The starting design is a 70-residue helical minibinder set against the co-chaperone DjlA N-terminal domain-containing protein from Hyphomicrobiales.

Target: MALGWLRERGEELRKQAGDTLKRFQNQKMLDALTGGCAWLASADGTISGEEKRKMLNFMRVSPEMNVFETKAVLTSFSSIADTFEVDYEFGRIEAVRRIALIKDDAAAANVLVRLVCIIGGSDGTFDADEKKVVREICHLLDLDPAQFDV

Starting binder: SLTKKQEKRTERMLKEARKIIKEANKKLTKEDATLLAIVYLQFLEDLQNGNFEKGKFFIRMLKEIVAELN

Predicted starting complex, target first:
């Protein structure tokens, strides 16, 4: 049935993304990914404690993130999410810095944006503020926003 | 790589898919909605590569998913 197809196909693609991420698993990639996710979660200029907790939990249970230690994900995300919570512009500056660390590897940059979209958006659609964040990340990485429907 | 006609077709298919996905997500579990988002990104890649037959298949599957949820 169609739900069975969705689950099988979705898990197949999720595994492919995780396998690709293994080639780029390092602290820079983790920090860039958590930076992008925190920025997306703060897209309207604020991040609530509830939204921070929801994003962290989603990252912790996402199979794509299994290549990273849970403690490392928590530490990396909480650091930048706390910064966004205090001051959006300081959060944004830190996110830009983290994302720029992987700019020189175009394959890693593409995987980053794809994963930010998967983790940050459950239905593949974004509101205007979220689209702006993803477009800014794409521009930082010299990627075409059209690849991600933004 | 895509012609102007193909770009217009892509936009129409994206609009149709987004509408159906919004309907499906009203009833899908969070896990199934996450999987749907993942498959949607593959649909975007397929359309950008001109693979409109794969795009049509995805839209048909979306309609069947909504029908199963109803």
């Amino acid at each position: 049935m169609a739900l069975g197809w969705l689950r099988e196909r979705g898990e197949e693609l999720r595994k492919q993304a995780g396998d690709t991420l293994k080639r780029f698993q390092n602290q820079k990639m983790l920090d860039a990914l958590t930076g992008g996710c925190a920025w997306l979660a703060s897209a309207d200029g604020t991040i609530s404690g509830e939204e921070k907790r929801k994003m962290l939990n989603f990252m912790r249970v996402s199979p794509e993130m299994n290549v990273f230690e849970t403690k490392a994900v928590l530490t990396s995300f909480s650091s930048i999410a706390d910064t966004f919570e205090v001051d959006y512009e300081f959060g944004r500056i830190e996110a830009v810095r983290r994302i720029a660390l992987i700019k020189d590897d175009a394959a890693a940059a593409n995987v980053l944006v794809r994963l930010v979209c998967i983790i940050g958006g459950s239905d593949g659609t974004f509101d205007a503020d979220e689209k702006k964040v993803v477009r800014e990340i794409c521009h930082l990485l010299d990627l075409d926003p059209a690849q991600f429907d933004v | 790589s895509l012609t102007k006609k193909q770009e217009k077709r892509t936009e129409r298919m994206l609009k149709e898919a987004r509408k159906i996905i919004k309907e499906a997500n009203k009833k899908l579990t969070k896990e199934d909605a996450t999987l749907l988002a993942i498959v949607y990104l593959q649909f975007l890649e397929d359309l950008q590569n001109g693979n409109f037959e794969k795009g049509k298949f995805f839209i048909r599957m979306l309609k069947e998913i909504v029908a199963e949820l109803n």

The binder's helix 2 lies across two parts of the target, the N-terminal helix around L6 to R14 and a C-terminal surface that includes R114, I118 and Q147 to D149. Helix 3 covers target A2 and W5, while R18 on helix 1 forms a salt bridge with target D149.

Nothing here comes from an experiment: the structures and all changes in binding are computed. Each variant is built on the incumbent, the best design up to that point, and compared with it.

## Variant 1: A37R and M61K

Binder A37, on helix 2, only grazes target G124, while M61, on helix 3, rests against target A2 and W5. With A37R and M61K together, computed binding goes up, and this variant becomes the incumbent. R37 reaches target G121 and hydrogen bonds to its backbone, and K61 keeps the W5 contact. Either substitution could account for the gain.

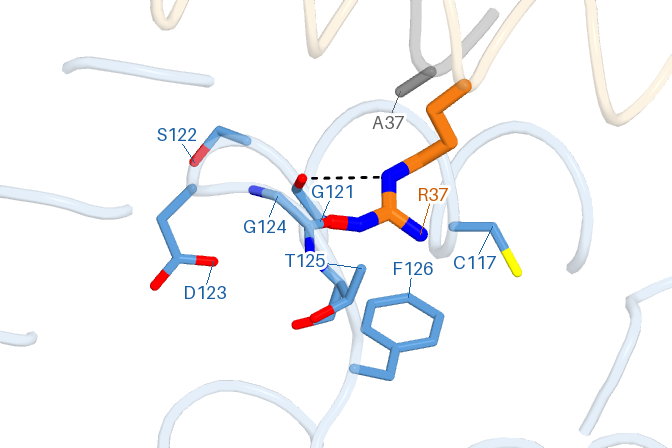
A37R beside target G121 to G124, with the old side chain gray, the new one orange and target residues blue. Only one of the repeated predictions is pictured each time, with dashes for its possible hydrogen bonds; a bond that most other predictions lack is treated as absent in the text.

## Variant 2: L35Y and I38D

L35Y and I38D both alter helix 2, where L35 lies against target L6, R7, G10 and E11, and I38 against target L13, R14 and I118. Computed binding goes down. Y35 adds a hydrogen bond to target E11, and D38 forms a salt bridge with R14 but leaves L13. Placing a charge among hydrophobic groups may cost more than these bonds return, though the tyrosine could also be responsible.

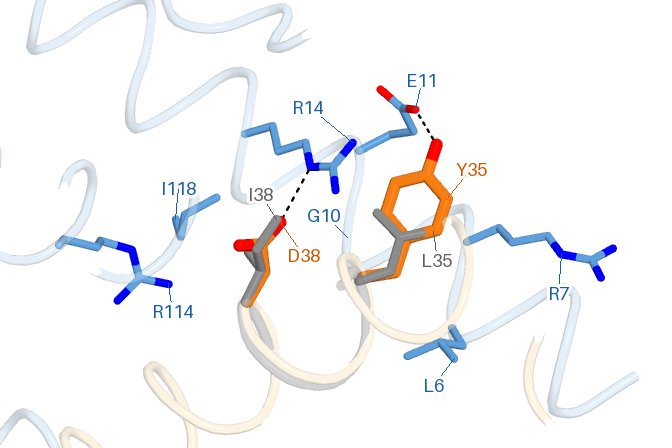
L35Y and I38D near target L6, R7, E11, R14 and I118.

## Variant 3: Y40F

Y40F removes the hydroxyl from a helix 2 tyrosine that touches target D149 and hydrogen bonds to it. Computed binding holds steady, so Y40 stays. The phenylalanine ring still meets D149, which suggests that the hydrogen bond adds little.

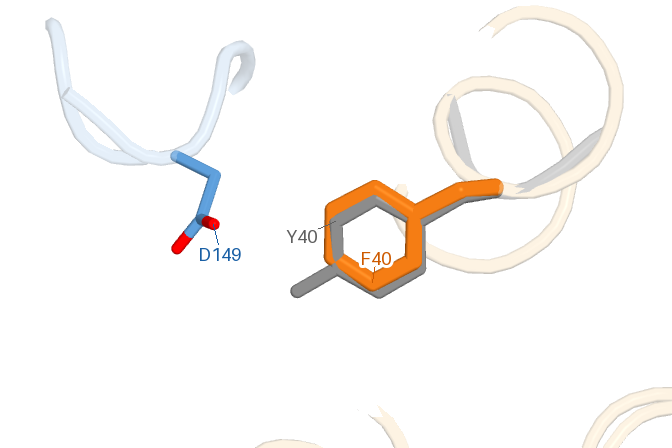
Y40F next to target D149.

## Variant 4: I38F

I38F puts an aromatic ring where the isoleucine meets target L13, R14 and I118. Computed binding goes up, and F38 is carried forward. The ring touches the same residues, and binder T34 now reaches target F58. A larger hydrophobic side chain probably fills the space between the target's helices more completely.

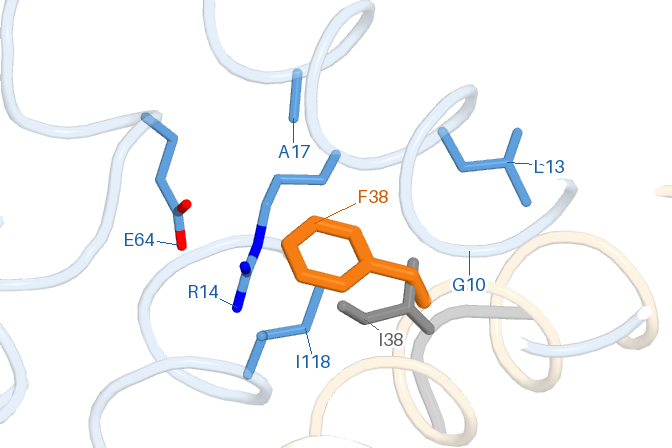
I38F among target L13, R14, A17 and I118.

## Variant 5: F57E

Binder F57, on helix 3, leans on target W5. With F57E, computed binding is essentially level, and the incumbent stands. The glutamate makes no lasting contact with the target. Several other binder residues touch W5, which may make this ring dispensable.

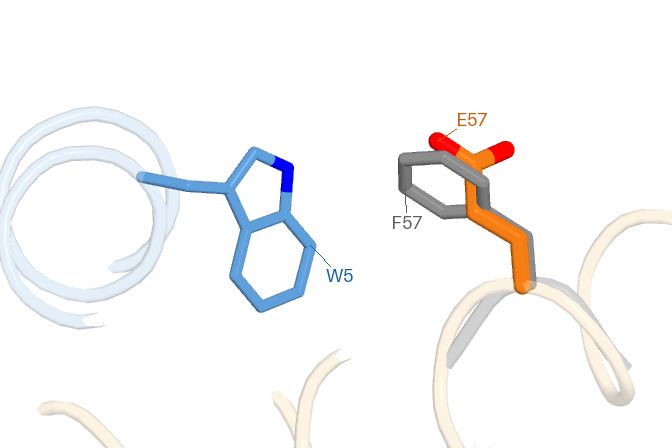
F57E beside target W5.

## Variant 6: F38S

F38S trades the ring lying against target L13, R14 and I118 for a small polar group. Computed binding goes down sharply, and F38 is retained. Serine only brushes those residues, and both the salt bridge from binder E31 to target R14 and the contact from binder T34 to target F58 disappear. The likely cause is an unfilled hydrophobic space.

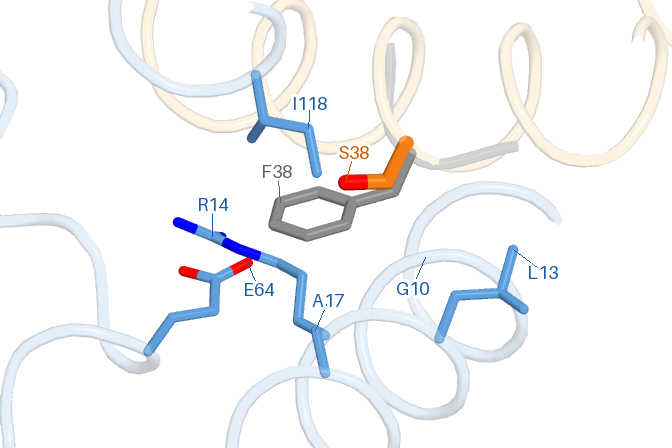
F38S among target L13, R14, A17 and I118.

## Variant 7: L35V

In the incumbent, L35 lies along target R7, G10 and E11. L35V shortens it by one carbon, and computed binding goes down steeply. Valine touches only target L6, while binder E31 loses its salt bridge to target R14. Because glycine has no side chain, G10 leaves a hollow on the target helix that leucine may be long enough to fill and valine may not.

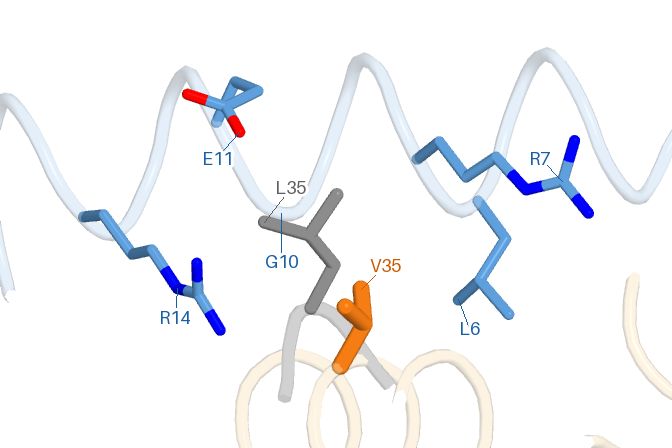
L35V facing target L6, R7, G10 and E11.

## Variant 8: L35A and L44M

L35A trims the same leucine facing target R7, G10 and E11, while L44M replaces one that meets target F148 and D149 farther along helix 2. Again computed binding goes down by a wide margin. A35 touches only target L6, and M44 adds Q147. The resemblance to L35V points toward position 35, although the methionine's share cannot be separated.

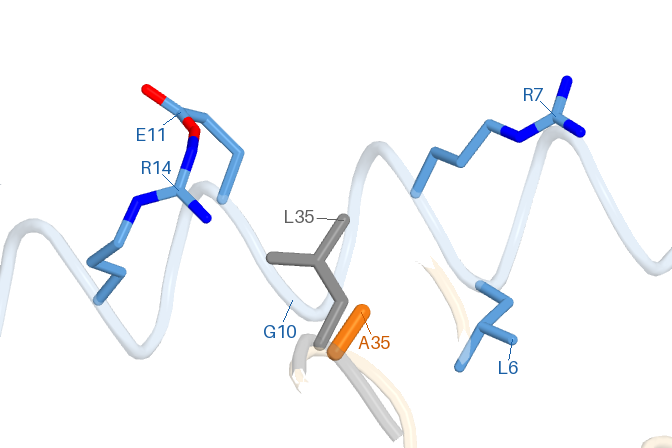
L35A facing target L6, R7, G10 and E11.

## Variant 9: E64Q

The binder's E64, on helix 3, just skims target A2. E64Q removes its charge and leaves computed binding about where it was. Glutamine is equally peripheral, so the charge seems to matter little, and the incumbent is kept.

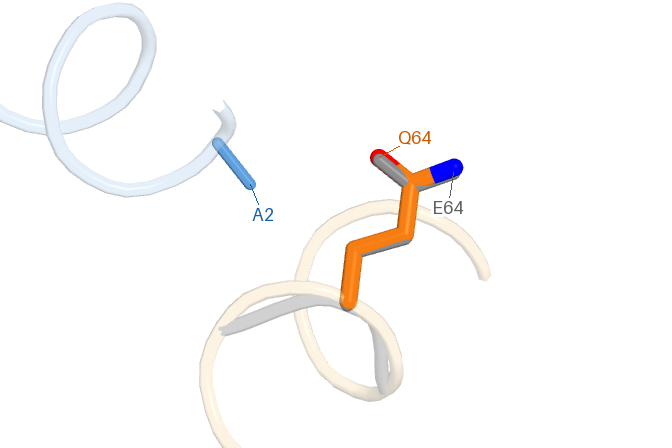
Binder E64Q near target A2.

## Variant 10: L44V

L44V shortens the leucine that rests on target F148 and D149. Computed binding goes up, making this the new incumbent. V44 keeps both contacts and adds target Q147, while binder Q48 now packs against target A146. A compact side chain may let the target's C-terminal residues settle closer to helix 2.

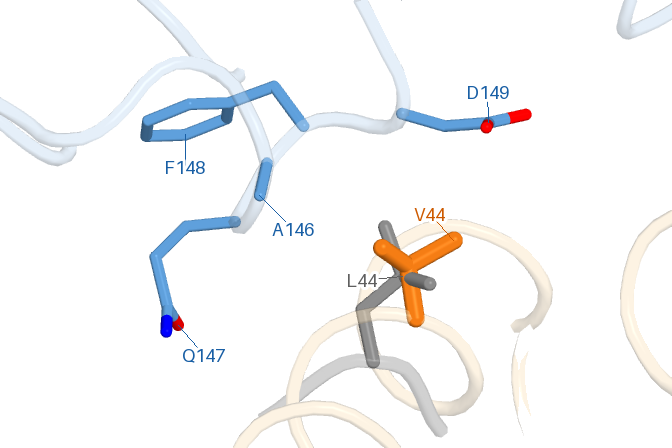
L44V against target A146, Q147, F148 and D149.

## Variant 11: L36F

Binder L36, on helix 2, contacts target L6. Computed binding shows no real change with L36F, which is not kept. The ring retains L6 and reaches target D123, but binder F58 loses touch with target W5, so the two effects may cancel.

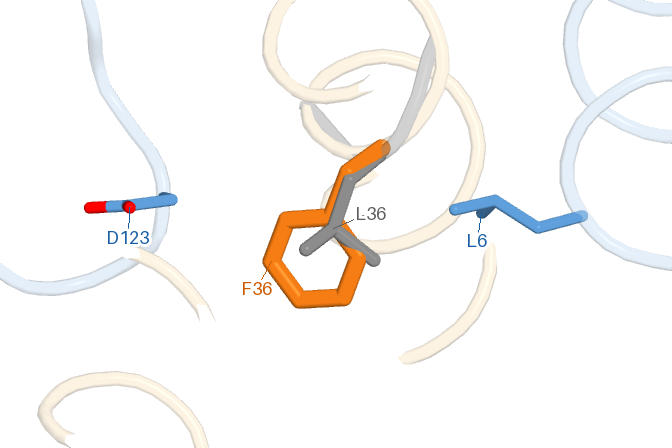
L36F with target L6 and D123.

## Variant 12: K61A

K61A cuts back the helix 3 lysine lying against target W5. Computed binding neither rises nor falls appreciably, and K61 remains. Alanine still touches W5, so the lysine's length and charge appear unnecessary.

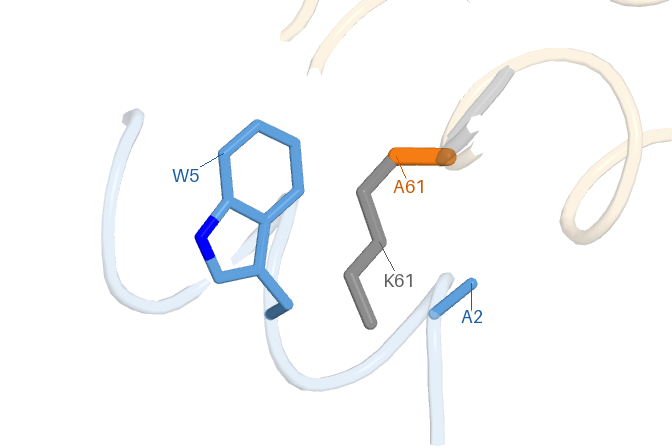
K61A near target A2 and W5.

## Variant 13: L28Y and R37Q

L28Y alters a binder loop residue that grazes target L3. R37Q replaces the arginine, which in the incumbent touches target I118 and S122 and hydrogen bonds to both backbones. Computed binding is much the same, and neither is adopted. Y28 finds no stable partner, and Q37 touches I118 without the hydrogen bonds, hinting that they are expendable.

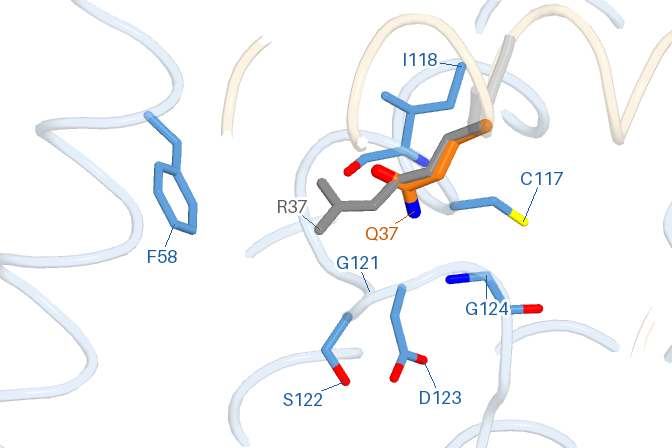
R37Q near target I118 and G121 to G124.

## Variant 14: E31D and R37Y

E31D shortens a helix 2 glutamate that pairs with target R14 but also sits near the like-charged target E11. R37Y replaces the arginine bonded to target I118 and S122. The pair leaves computed binding flat, and the incumbent stands. D31 has no persistent contact, while Y37 lies against target C117, I118 and G124, perhaps offering packing in place of hydrogen bonds.

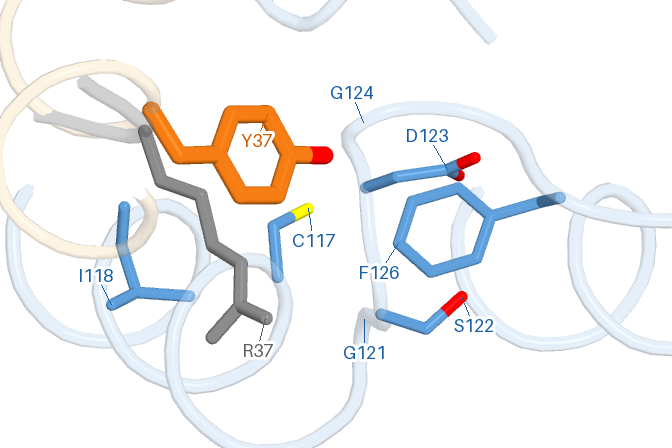
R37Y near target C117, I118, S122 and G124.

## Variant 15: V39P

Binder V39 sits in the middle of helix 2, against target W5, L6, R9 and L13. Under V39P computed binding goes down, so valine stays. Proline keeps only L13, and binder E31, F38 and Q42 also lose contacts. Lacking a backbone NH, proline probably distorts the helix as well as covering less of the target.

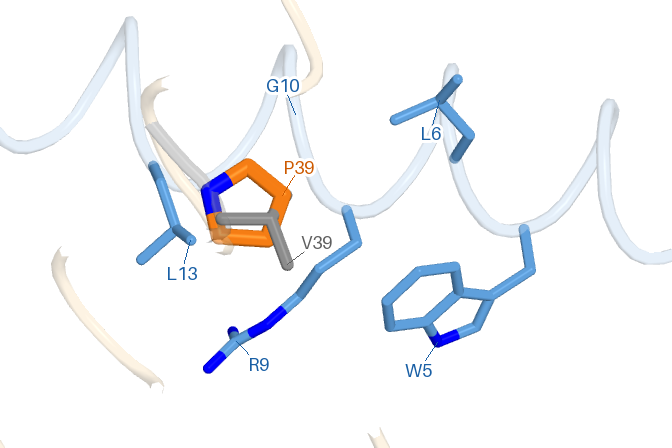
V39P facing target W5, L6, R9 and L13.

## Variant 16: E31D

E31D is now made alone, at the glutamate close to target R14 and E11. Computed binding scarcely moves, and E31 is kept. Aspartate engages neither residue, so lost attraction may be balanced by relieved repulsion. This also suggests that the broken salt bridge is not the main cause of the drops with F38S and L35V.

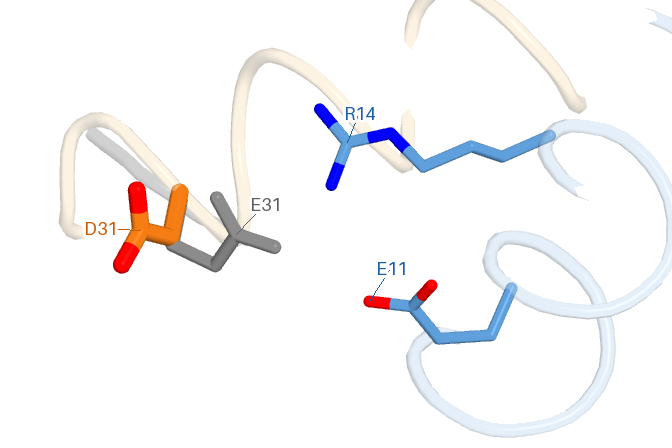
E31D near target E11 and R14.

## Variant 17: R37E

R37E reverses the charge of the residue bonded to the backbone of target I118 and S122. Computed binding is about unchanged, and R37 stays. Glutamate loses the hydrogen bonds but still touches I118, as glutamine and tyrosine do. Reach may matter more than charge here, though the source of the gain in variant 1 remains unsettled.

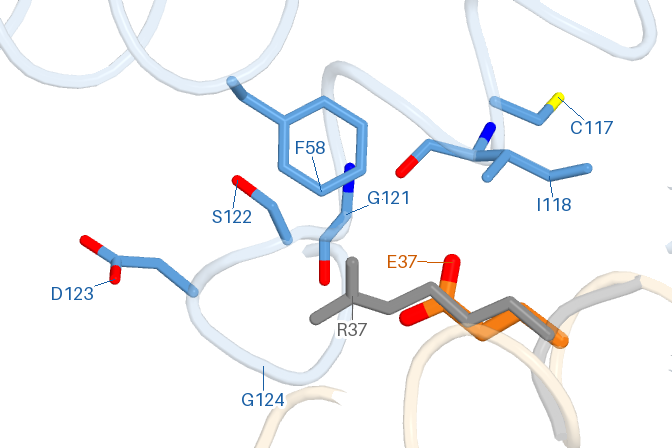
R37E near target I118 and G121 to G124.

## What the target wants

The best design is variant 10, which carries A37R, I38F, L44V and M61K. Its computed binding is far above that of the start, and its interface is predicted with confidence.

Final binder: SLTKKQEKRTERMLKEARKIIKEANKKLTKEDATLLRFVYLQFVEDLQNGNFEKGKFFIRKLKEIVAELN

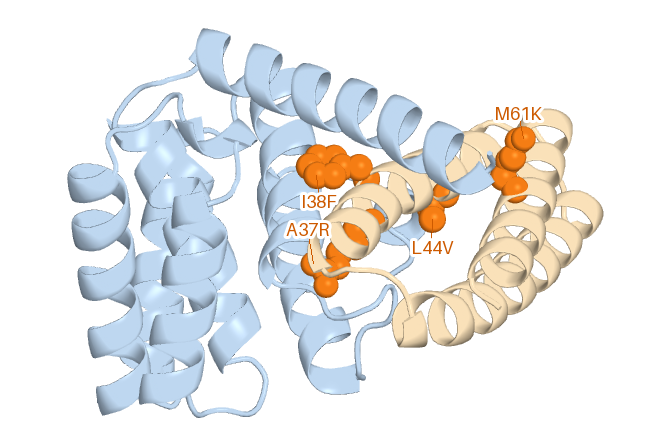
The final complex, with the target pale blue, the binder pale orange and side chains that differ from the start as orange spheres.

The predictions favor an unbroken helix 2 with well-fitted hydrophobic side chains. Binder position 35 suits leucine, lying over target G10. Position 38 prefers a large ring against target L13, R14, L115 and I118. Valine serves at 39, against the target's N-terminal helix, and at 44, where it does better than leucine beside target Q147 to D149.

The surrounding positions are more forgiving. Position 37 accepts varied side chains that reach target I118, and the single substitutions at 31, 36, 40, 57, 61 and 64 have little predicted effect. The predictions argue against shortening L35, placing a small polar residue at 38 or putting proline at 39, and against counting on new polar bonds to make up for lost packing.